A minibinder against a bacterial DUF4258 domain

The surface that the binder covers on this DUF4258 domain-containing protein is a stretch of β-sheet bearing aliphatic and aromatic side chains. A short helix with basic residues borders it, as does a loop of mixed charge. The starting binder is a helical protein of 93 residues. All structures and binding effects described here are computed estimates that still await experimental confirmation.

Target sequence: MALVFSGHALKRMIIRNIDPQTVASIIAAGTCIAEYRDDKPFPSRLLSGWDGNRPIHVVAATDIENDLEYIITVYEPETGKWDESFTKRRTL

Starting binder sequence: MTYEEMKKFLEDLFKALKENGKNLPEEVKDDFLEELKEALAKGTLKEAMADVYEALKDFLSGGGPFSVSKEDYKKISGELEEILKEYMKKYLQ

Predicted structure:
């Protein structure tokens, strides 16, 4: 599986001080917490993982034919919107 | 520019993409919305709105899975630019 970073994702990673290796680790071993099967041109997913004690979410589109993950954006989820594991949204 | 107007700006941009066969997850829109909120607080909202527009264009031209033909790029980027101009004219004087 090859990773391709969008220009937007690279900018957000620099601002948020997130290494490409952290993103790669989350793609390989992170928790898939949402799938967007109807997204076009490719289905996309939301993955959750950690950079030390810092929670990280990765949004990626999967191109199975080319064995490729396209990284759309990377962000640190807000504690107010997510549970302590950062895998389930808080309601309300 | 209010929080609701920032949301509407992003919704219009994402609707234009959707009408051209490009769906992006809601979390991408939420990430852009946070960027706009931060920029409003810093007095850099105009720059952040332009950055969102450029990011969407980069998705369409970057050689990745969202890339489109040269013809479609011109069409779609024109639609996004008109939305940006409309919001800047109406709300950023």
């Amino acid at each position: 599986m090859a990773l391709v970073f969008s220009g937007h994702a690279l900018k957000r990673m620099i601002i948020r001080n997130i290494d490409p290796q952290t993103v790669a680790s989350i793609i390989a071993a992170g928790t898939c917490i949402a799938e967007y099967r109807d997204d076009k041109p490719f289905p996309s997913r939301l993955l959750s993982g950690w950079d030390g004690n810092r929670p990280i979410h990765v949004v990626a589109a999967t191109d199975i034919e080319n064995d490729l993950e396209y990284i759309i954006t990377v962000y640190e989820p807000e504690t107010g919107k997510w549970d302590e594991s950062f895998t389930k949204r808080r309601t309300l | 520019m209010t929080y609701e107007e920032m949301k509407k700006f992003l919704e219009d941009l994402f609707k234009a993409l959707k009408e051209n066969g490009k769906n992006l997850p809601e979390e991408v829109k939420d990430d852009f919305l946070e960027e706009l909120k931060e920029a409003l607080a810093k007095g850099t909202l105009k720059e952040a709105m332009a950055d969102v527009y450029e990011a969407l264009k980069d998705f369409l031209s970057g050689g990745g899975p969202f890339s489109v033909s040269k013809e479609d790029y011109k069409k779609i980027s024109g639609e996004l630019e008109e939305i940006l101009k409309e919001y800047m004219k109406k709300y950023l004087q």

At the outset, binder residues L24, P25 and V28 lie against the sheet, covering target residues Y36, V59 and I72 between them. The binder's N23 runs alongside the target loop at D39 and K40, while its second helix presents D31, F32 and E35 to the target's H8 and R12. A later binder loop rests P65 and F66 on the target's P41, F42, Y70 and I72. Each round mutates the incumbent, meaning the best design so far, and is judged against it.

The first round introduces E27P, and predicted affinity for the target improves. The glutamate, near the start of the binder's second helix, made a hydrogen bond to target Y36 and a salt bridge to R89, and lay against L46 and Y75. Proline gives up the polar bonds and simply rests on Y36 and L46. Its ring suits an aromatic and aliphatic patch, and its fixed backbone is well accommodated in the first turn of a helix, either of which could explain the gain. The mutant becomes the incumbent.

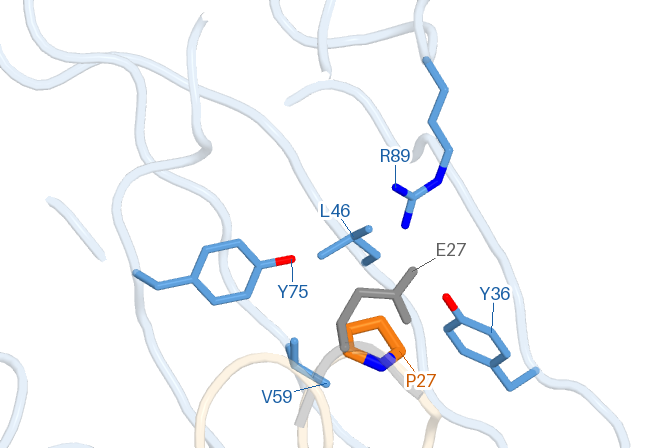
E27P is shown with target Y36, L46, V59, Y75 and R89, with the old side chain in gray, the new one in orange and target residues in blue. These views use one predicted model apiece and draw its polar contacts as dashes; a bond that most other predictions lack is treated as absent in the text.

The N23T mutant should bind the target more avidly than the incumbent. In the incumbent, this loop asparagine hydrogen-bonds to target D39 and pairs its backbone with that of K40. Threonine preserves that arrangement, fits against D39 and adds a hydrogen bond to the K40 backbone. A short, branched side chain with a hydroxyl seems well placed to fasten the loops together, and T23 is kept.

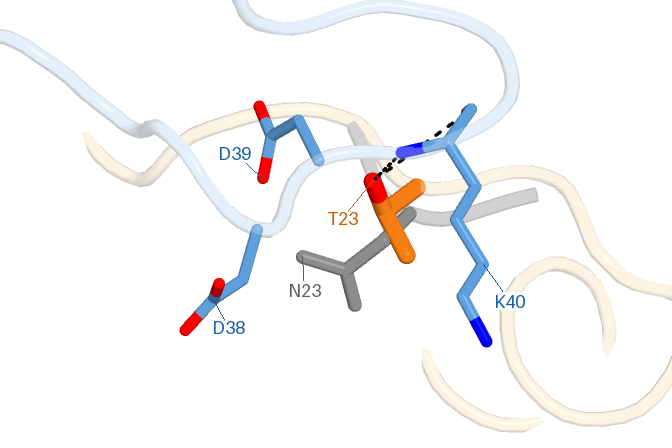
N23T is shown beside target D38, D39 and K40.

Next come V28I and P65Y, with the consequence that modelled binding worsens greatly. The binder's valine touched both V59 and I72 on the target sheet, but isoleucine retains only I72. Tyrosine at 65 extends the proline's contacts with F42 and Y70 to P41, A61 and I72, and hydrogen-bonds to the F42 backbone. Meanwhile binder L24 loses I72 and P27 loses L46. The added bulk may unseat the binder, though neither mutation can be blamed separately. Both are discarded.

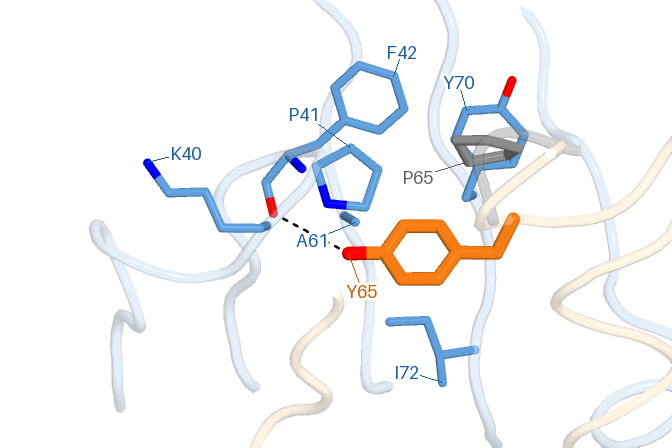
P65Y is shown among target K40, P41, F42, A61, Y70 and I72.

With D30E and P65L, computed affinity rises. Glutamate at 30, in the binder's second helix, maintains the aspartate's salt bridge to target R89. Leucine at 65 exchanges the proline's contact with F42 for one with I72 while staying on Y70, and neighboring binder F66 withdraws from Y70 and I72. A flexible aliphatic side chain plausibly fits this hydrophobic patch well, although this round cannot divide the credit. Both mutations pass into the incumbent.

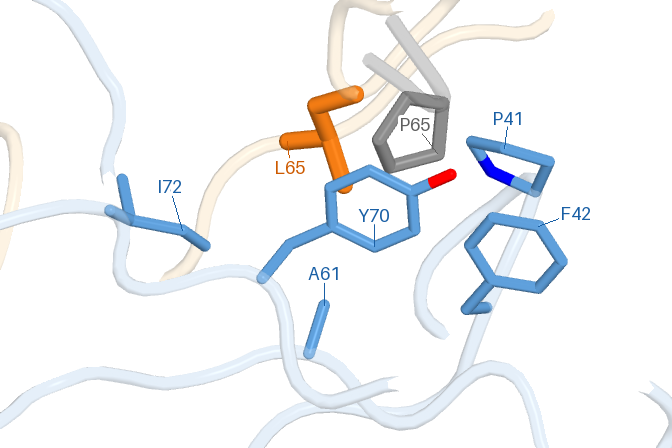
P65L is shown with target P41, F42, A61, Y70 and I72.

The K7R and K22N double mutant should bind about as well as the incumbent. Position 7, in the binder's first helix, has no persistent target contact with either side chain, and loop position 22 only grazes target K40 before and after. The salt bridge from binder E30 to R89 disappears without an evident penalty, which suggests that it is dispensable. The incumbent stays.

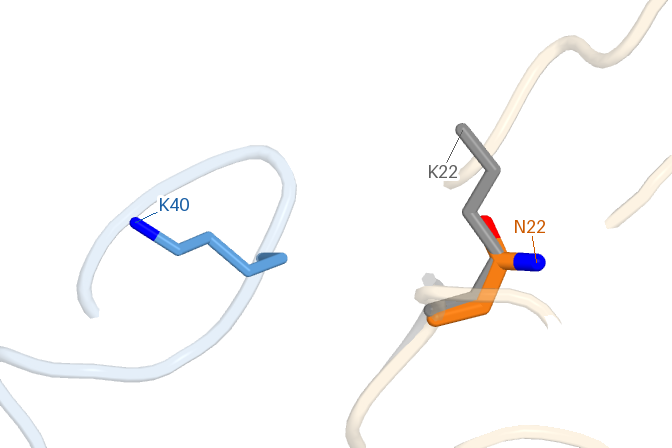
K22N is shown near target K40.

The following round pairs K29L with E34D, and predicted binding weakens sharply. Both lie in the binder's second helix, where position 29 stays clear of the target as lysine or leucine. Aspartate at 34 remains close to the like charge of target E78, as glutamate was, and gains a salt bridge to K81. Farther away, binder T23 loses its hydrogen bond to D39, L24 leaves I72, and P25 slides from Y36 toward S44 and I72. That shift may matter more than the new salt bridge, but the local contacts do not reveal its cause. Neither mutation is kept.

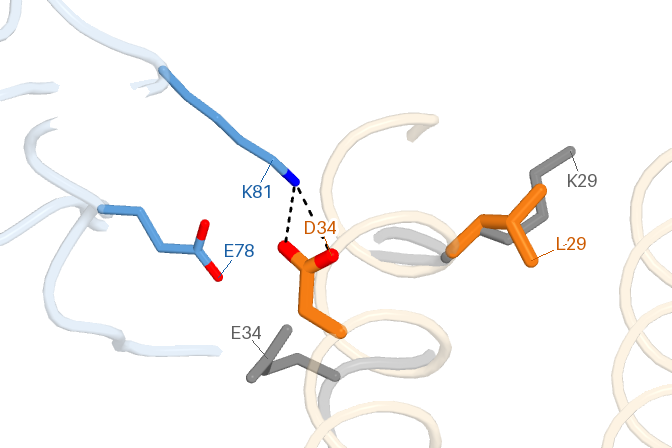
E34D and K29L are shown with target E78 and K81.

For E26P together with E71K, expected affinity is essentially maintained. Proline at the start of the binder's second helix reaches target Y36, whereas the glutamate had no lasting partner. The charge reversal at 71, in the fourth helix, takes place away from the target. An extra contact with Y36 brings no clear advantage in this pairing, and the incumbent is unchanged.

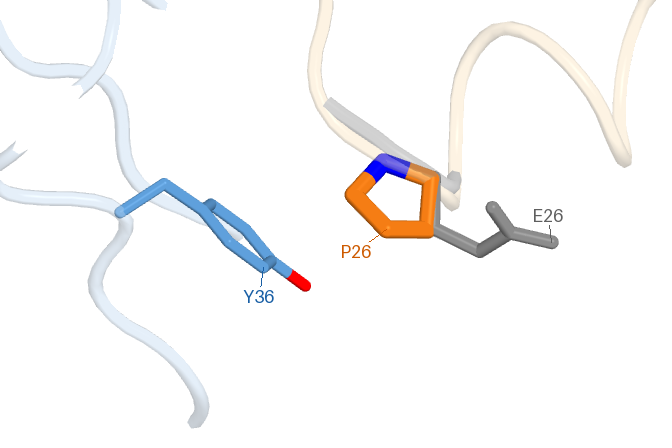
E26P is shown next to target Y36.

The T23Q mutant should bind far less avidly than the incumbent. Glutamine still lies against target D39, and the backbone pairing with K40 survives, but threonine's further hydrogen bonds to D39 and the K40 backbone are gone. The longer side chain probably carries its polar group beyond partners that sit close to the main chain. Threonine stays.

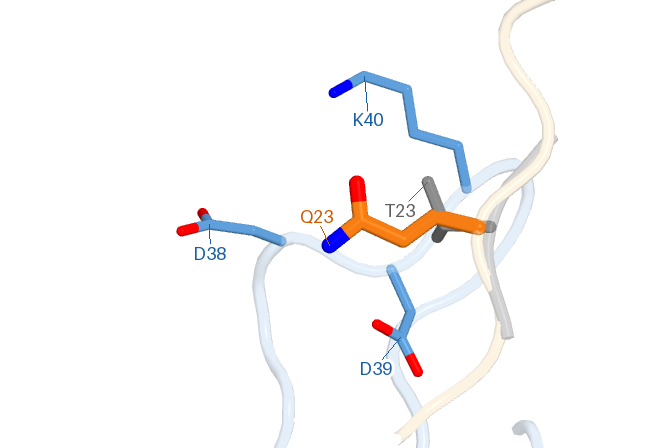
T23Q is shown beside target D38, D39 and K40.

The mutation considered next is V28H, and modelled binding falls steeply. Histidine touches target I72 and T73 but abandons V59, while binder P25 parts from D39 and F59 from I72. A larger, polar ring appears ill suited to a spot where valine sits close against aliphatic side chains of the sheet. The mutation is set aside.

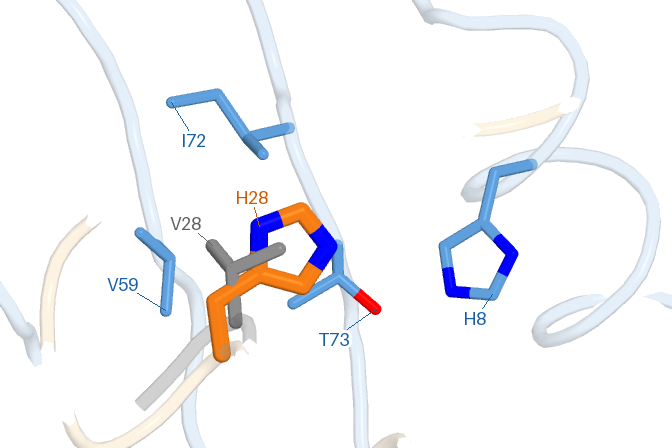
V28H is shown with target H8, V59, I72 and T73.

On introducing E35I and F59M, predicted affinity increases. At 35, in the binder's second helix, a salt bridge to target R12 gives way to nonpolar contact with the same arginine, which binder D31 still pairs with. At 59, in the third helix, phenylalanine lay on target S6 and I72, whereas methionine only brushes I72. Binder L65 now reaches F42 as well. Isoleucine may cover the arginine's hydrocarbon stem, and the slimmer methionine may let the loop settle, but their contributions cannot be separated. Both are carried forward.

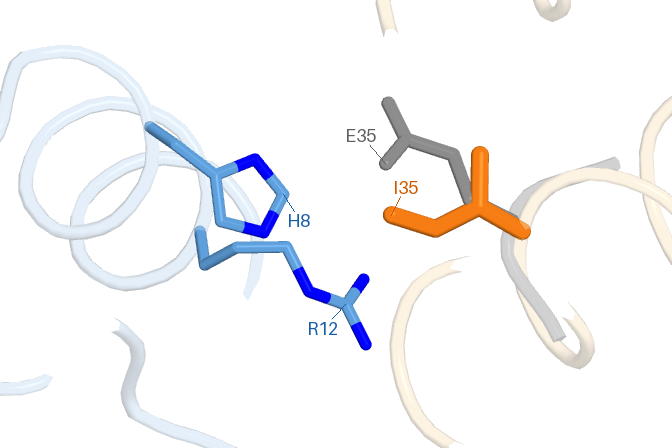
E35I is shown with target H8 and R12.

The L65P reversion should bind less avidly than the incumbent. Leucine spans target F42, Y70 and I72, while proline reaches only F42 and Y70. Binder F66 returns to Y70 and I72, apparently without making up the difference. Because this mutation stands alone, it supports the view that leucine contributed to the earlier gain from D30E and P65L. Leucine is retained.

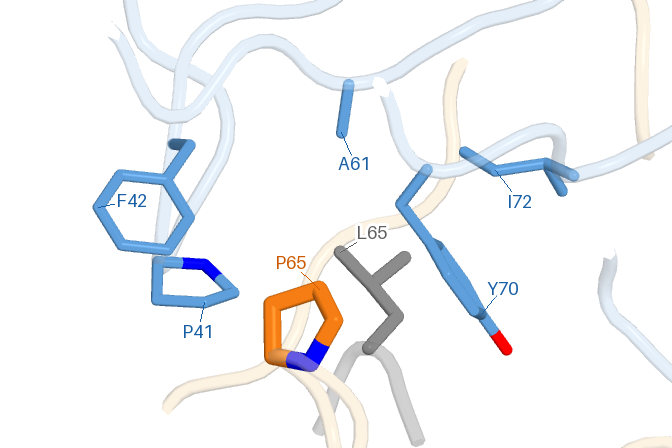
L65P is shown with target P41, F42, A61, Y70 and I72.

When V28I is combined with D58Y, computed binding deteriorates markedly. Isoleucine again loses target V59, this time lying on I72 and T73. Tyrosine at 58, in the binder's third helix, forfeits the aspartate's hydrogen bond to the backbone of target G7 and scarcely meets that residue. Either change could be costly, and both are dropped. Isoleucine at 28 is not tested alone, but its behavior resembles that of histidine, suggesting little room for anything larger than valine.

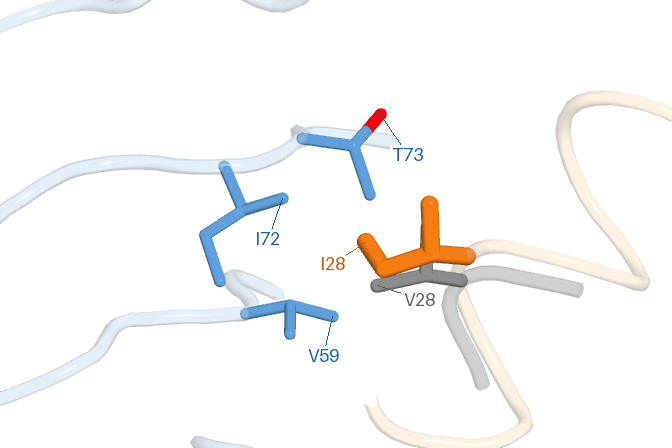
V28I is shown against target V59, I72 and T73.

With E26D, predicted affinity holds roughly level. Neither acid makes a sustained contact with the target from this position at the head of the binder's second helix. Together with the earlier proline variant, this suggests a permissive site. The incumbent keeps its glutamate.

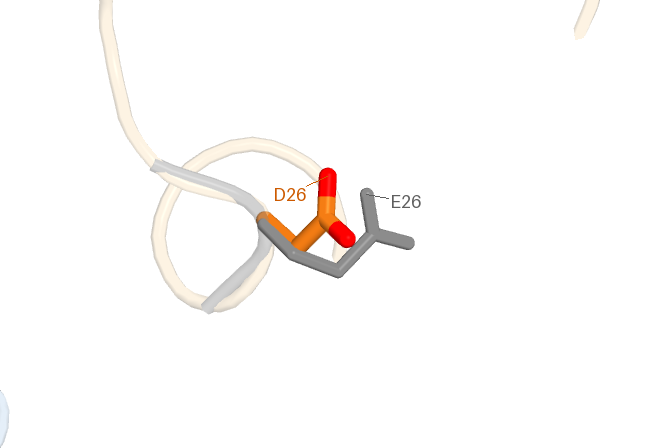
E26D is shown with no target residue near enough to be drawn.

The E38Q and M59V mutant should bind much more weakly than the incumbent. Binder position 38, in the second helix, engages the target with neither side chain. Valine at 59 grazes target Y70 where methionine grazed I72, and binder E34 loses a salt bridge it has been making with K81. These modest changes hardly explain so large a drop. A short, β-branched residue might disturb the binder's third helix or its internal packing, though the pair leaves this open. Neither is adopted.

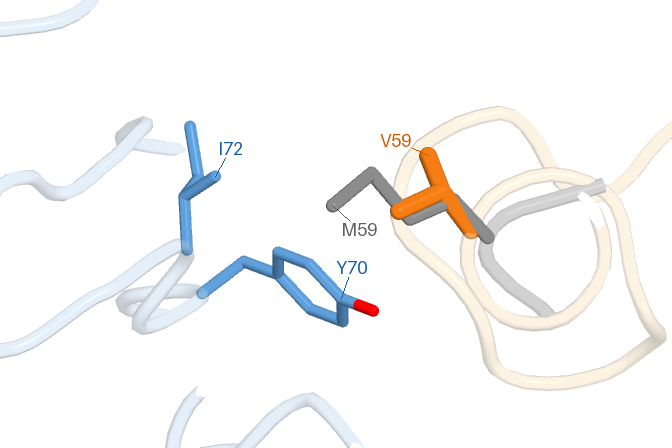
M59V is shown near target Y70 and I72.

Attention turns to F32I, for which modelled binding declines greatly. From the binder's second helix, phenylalanine lies against the ring of target H8, while isoleucine finds no stable contact. Binder L24 also loses I72, and D31 loses Y75 while gaining a salt bridge to R16. The aromatic ring seems to provide both the reach to meet H8 and support for the surrounding interface. F32 remains.

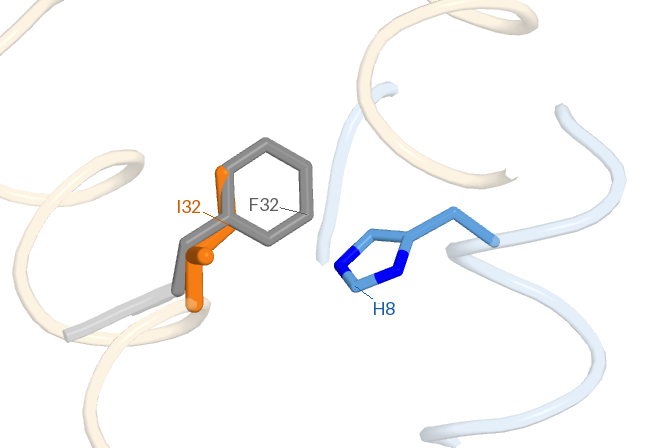
F32I is shown with target H8.

Combining T23D with E34D lowers expected affinity. Aspartate at 23 preserves the bonds to the target's K40 backbone, but replaces the hydrogen bond to D39 with an encounter between like charges. Binder L24 leaves I72, and P25 moves off Y36 and D39 onto S44 and I72. At 34, the shorter acid keeps both the K81 salt bridge and the proximity to E78. The contacts point toward position 23 as the likelier cause, and the pair is not retained.

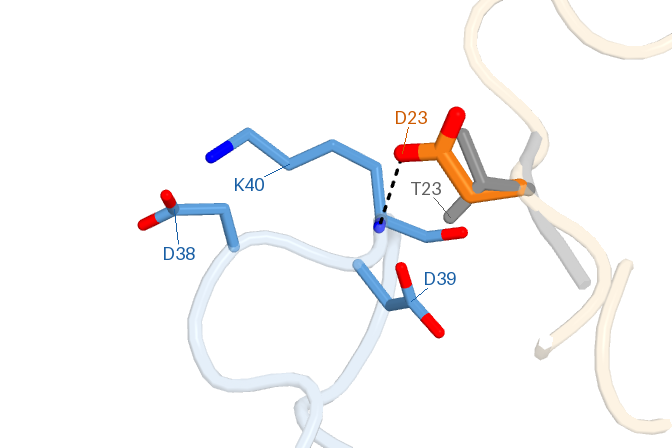
T23D is shown beside target D38, D39 and K40.

The T23D single mutant should also bind less avidly than the incumbent. The aspartate again faces target D39, and binder L24 and P25 shift in the same way. T23D is therefore sufficient for the predicted loss, probably through repulsion and the missing hydrogen bond. E34D appears to add little, which casts some suspicion on K29L in the earlier pairing, although that involved a different incumbent. T23 is kept.

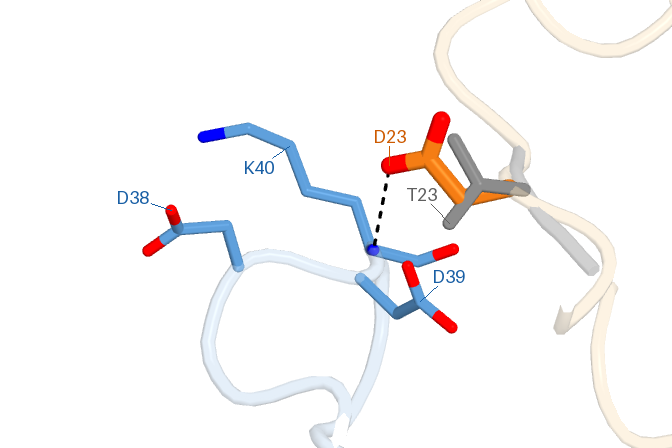
The single mutation T23D is shown with target D38, D39 and K40.

For V28A with E38Q, computed binding is about unchanged. Alanine only skims target V59, I72 and T73, while binder P25 moves onto S44 and I72, P27 reaches V59, and L24 leaves I72. The prolines may compensate for the smaller side chain, so position 28 seems to tolerate shrinking better than growth. Glutamine at 38 again stays clear of the target, and its apparent harmlessness here implicates M59V in the earlier drop. The incumbent stands.

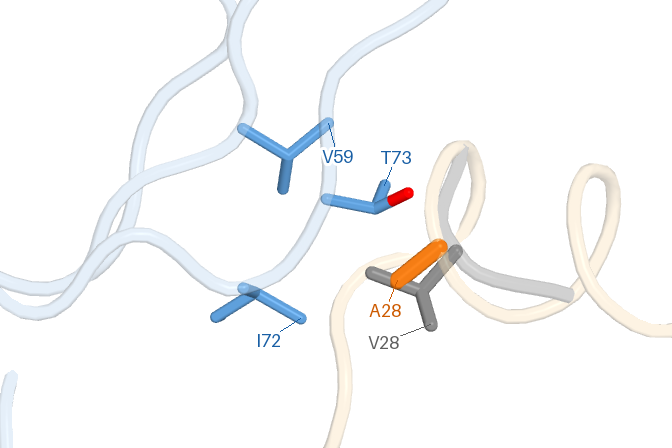
V28A is shown with target V59, I72 and T73.

Restoring the starting residues through T23N and L65P reduces predicted affinity severely. Asparagine touches target D39 but, in this model, makes none of threonine's hydrogen bonds, and even the backbone pairing with K40 is lost. Proline rests on P41, F42 and Y70 without reaching I72. The decline exceeds that for L65P alone, consistent with both binder loops contributing. The reversions are discarded.

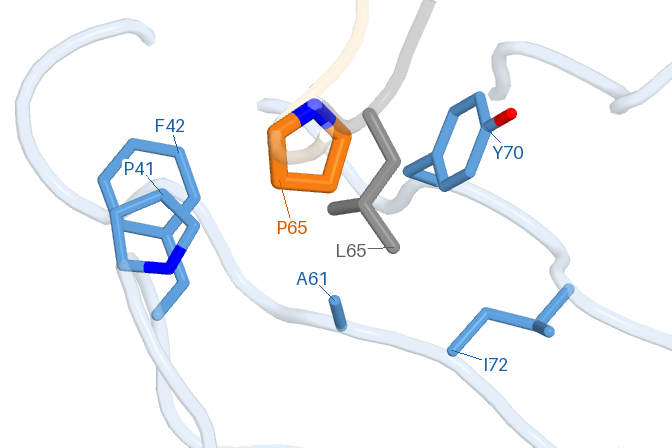
L65P is shown among target P41, F42, A61, Y70 and I72.

The best design overall is the incumbent established by E35I and F59M, which also carries N23T, E27P, D30E and P65L. It is predicted to bind far better than the starting design, and its interface is modelled with confidence.

Final binder sequence: MTYEEMKKFLEDLFKALKENGKTLPEPVKEDFLEILKEALAKGTLKEAMADVYEALKDMLSGGGLFSVSKEDYKKISGELEEILKEYMKKYLQ

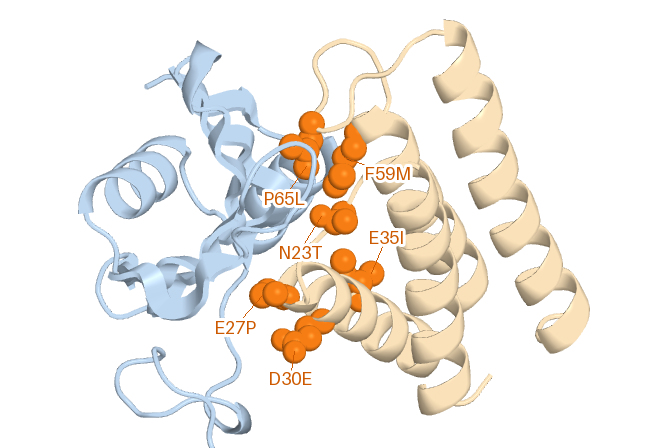
The final complex is shown with the target in pale blue, the binder in pale orange and the side chains that differ from the start as orange spheres.

On the target's sheet, the predictions favor compact nonpolar side chains: proline at binder position 27 against Y36 and L46, valine or possibly alanine at 28 over V59 and I72, and leucine at 65 across F42, Y70 and I72. At the target's D39 and K40, they favor threonine at 23, with its short reach and uncharged hydroxyl. Along the target's helix, they favor an aromatic residue at 32 against H8 and, as a pair, isoleucine at 35 beside R12 with methionine at 59. Binder D31 bonds to H8, R12 and T73 in the final model, although no mutation tests its importance.

The same predictions argue against an acid or a longer amide at binder position 23, added bulk at 28, loss of the ring at 32 and proline at 65, and more tentatively against leucine at 29 and valine at 59. Positions 7, 22, 26, 38 and 71 appear tolerant of the changes tried. Additional contacts and peripheral salt bridges are unreliable guides to predicted affinity on this surface, which seems to reward a close fit to the sheet and well-placed hydrogen bonds to the adjoining loop.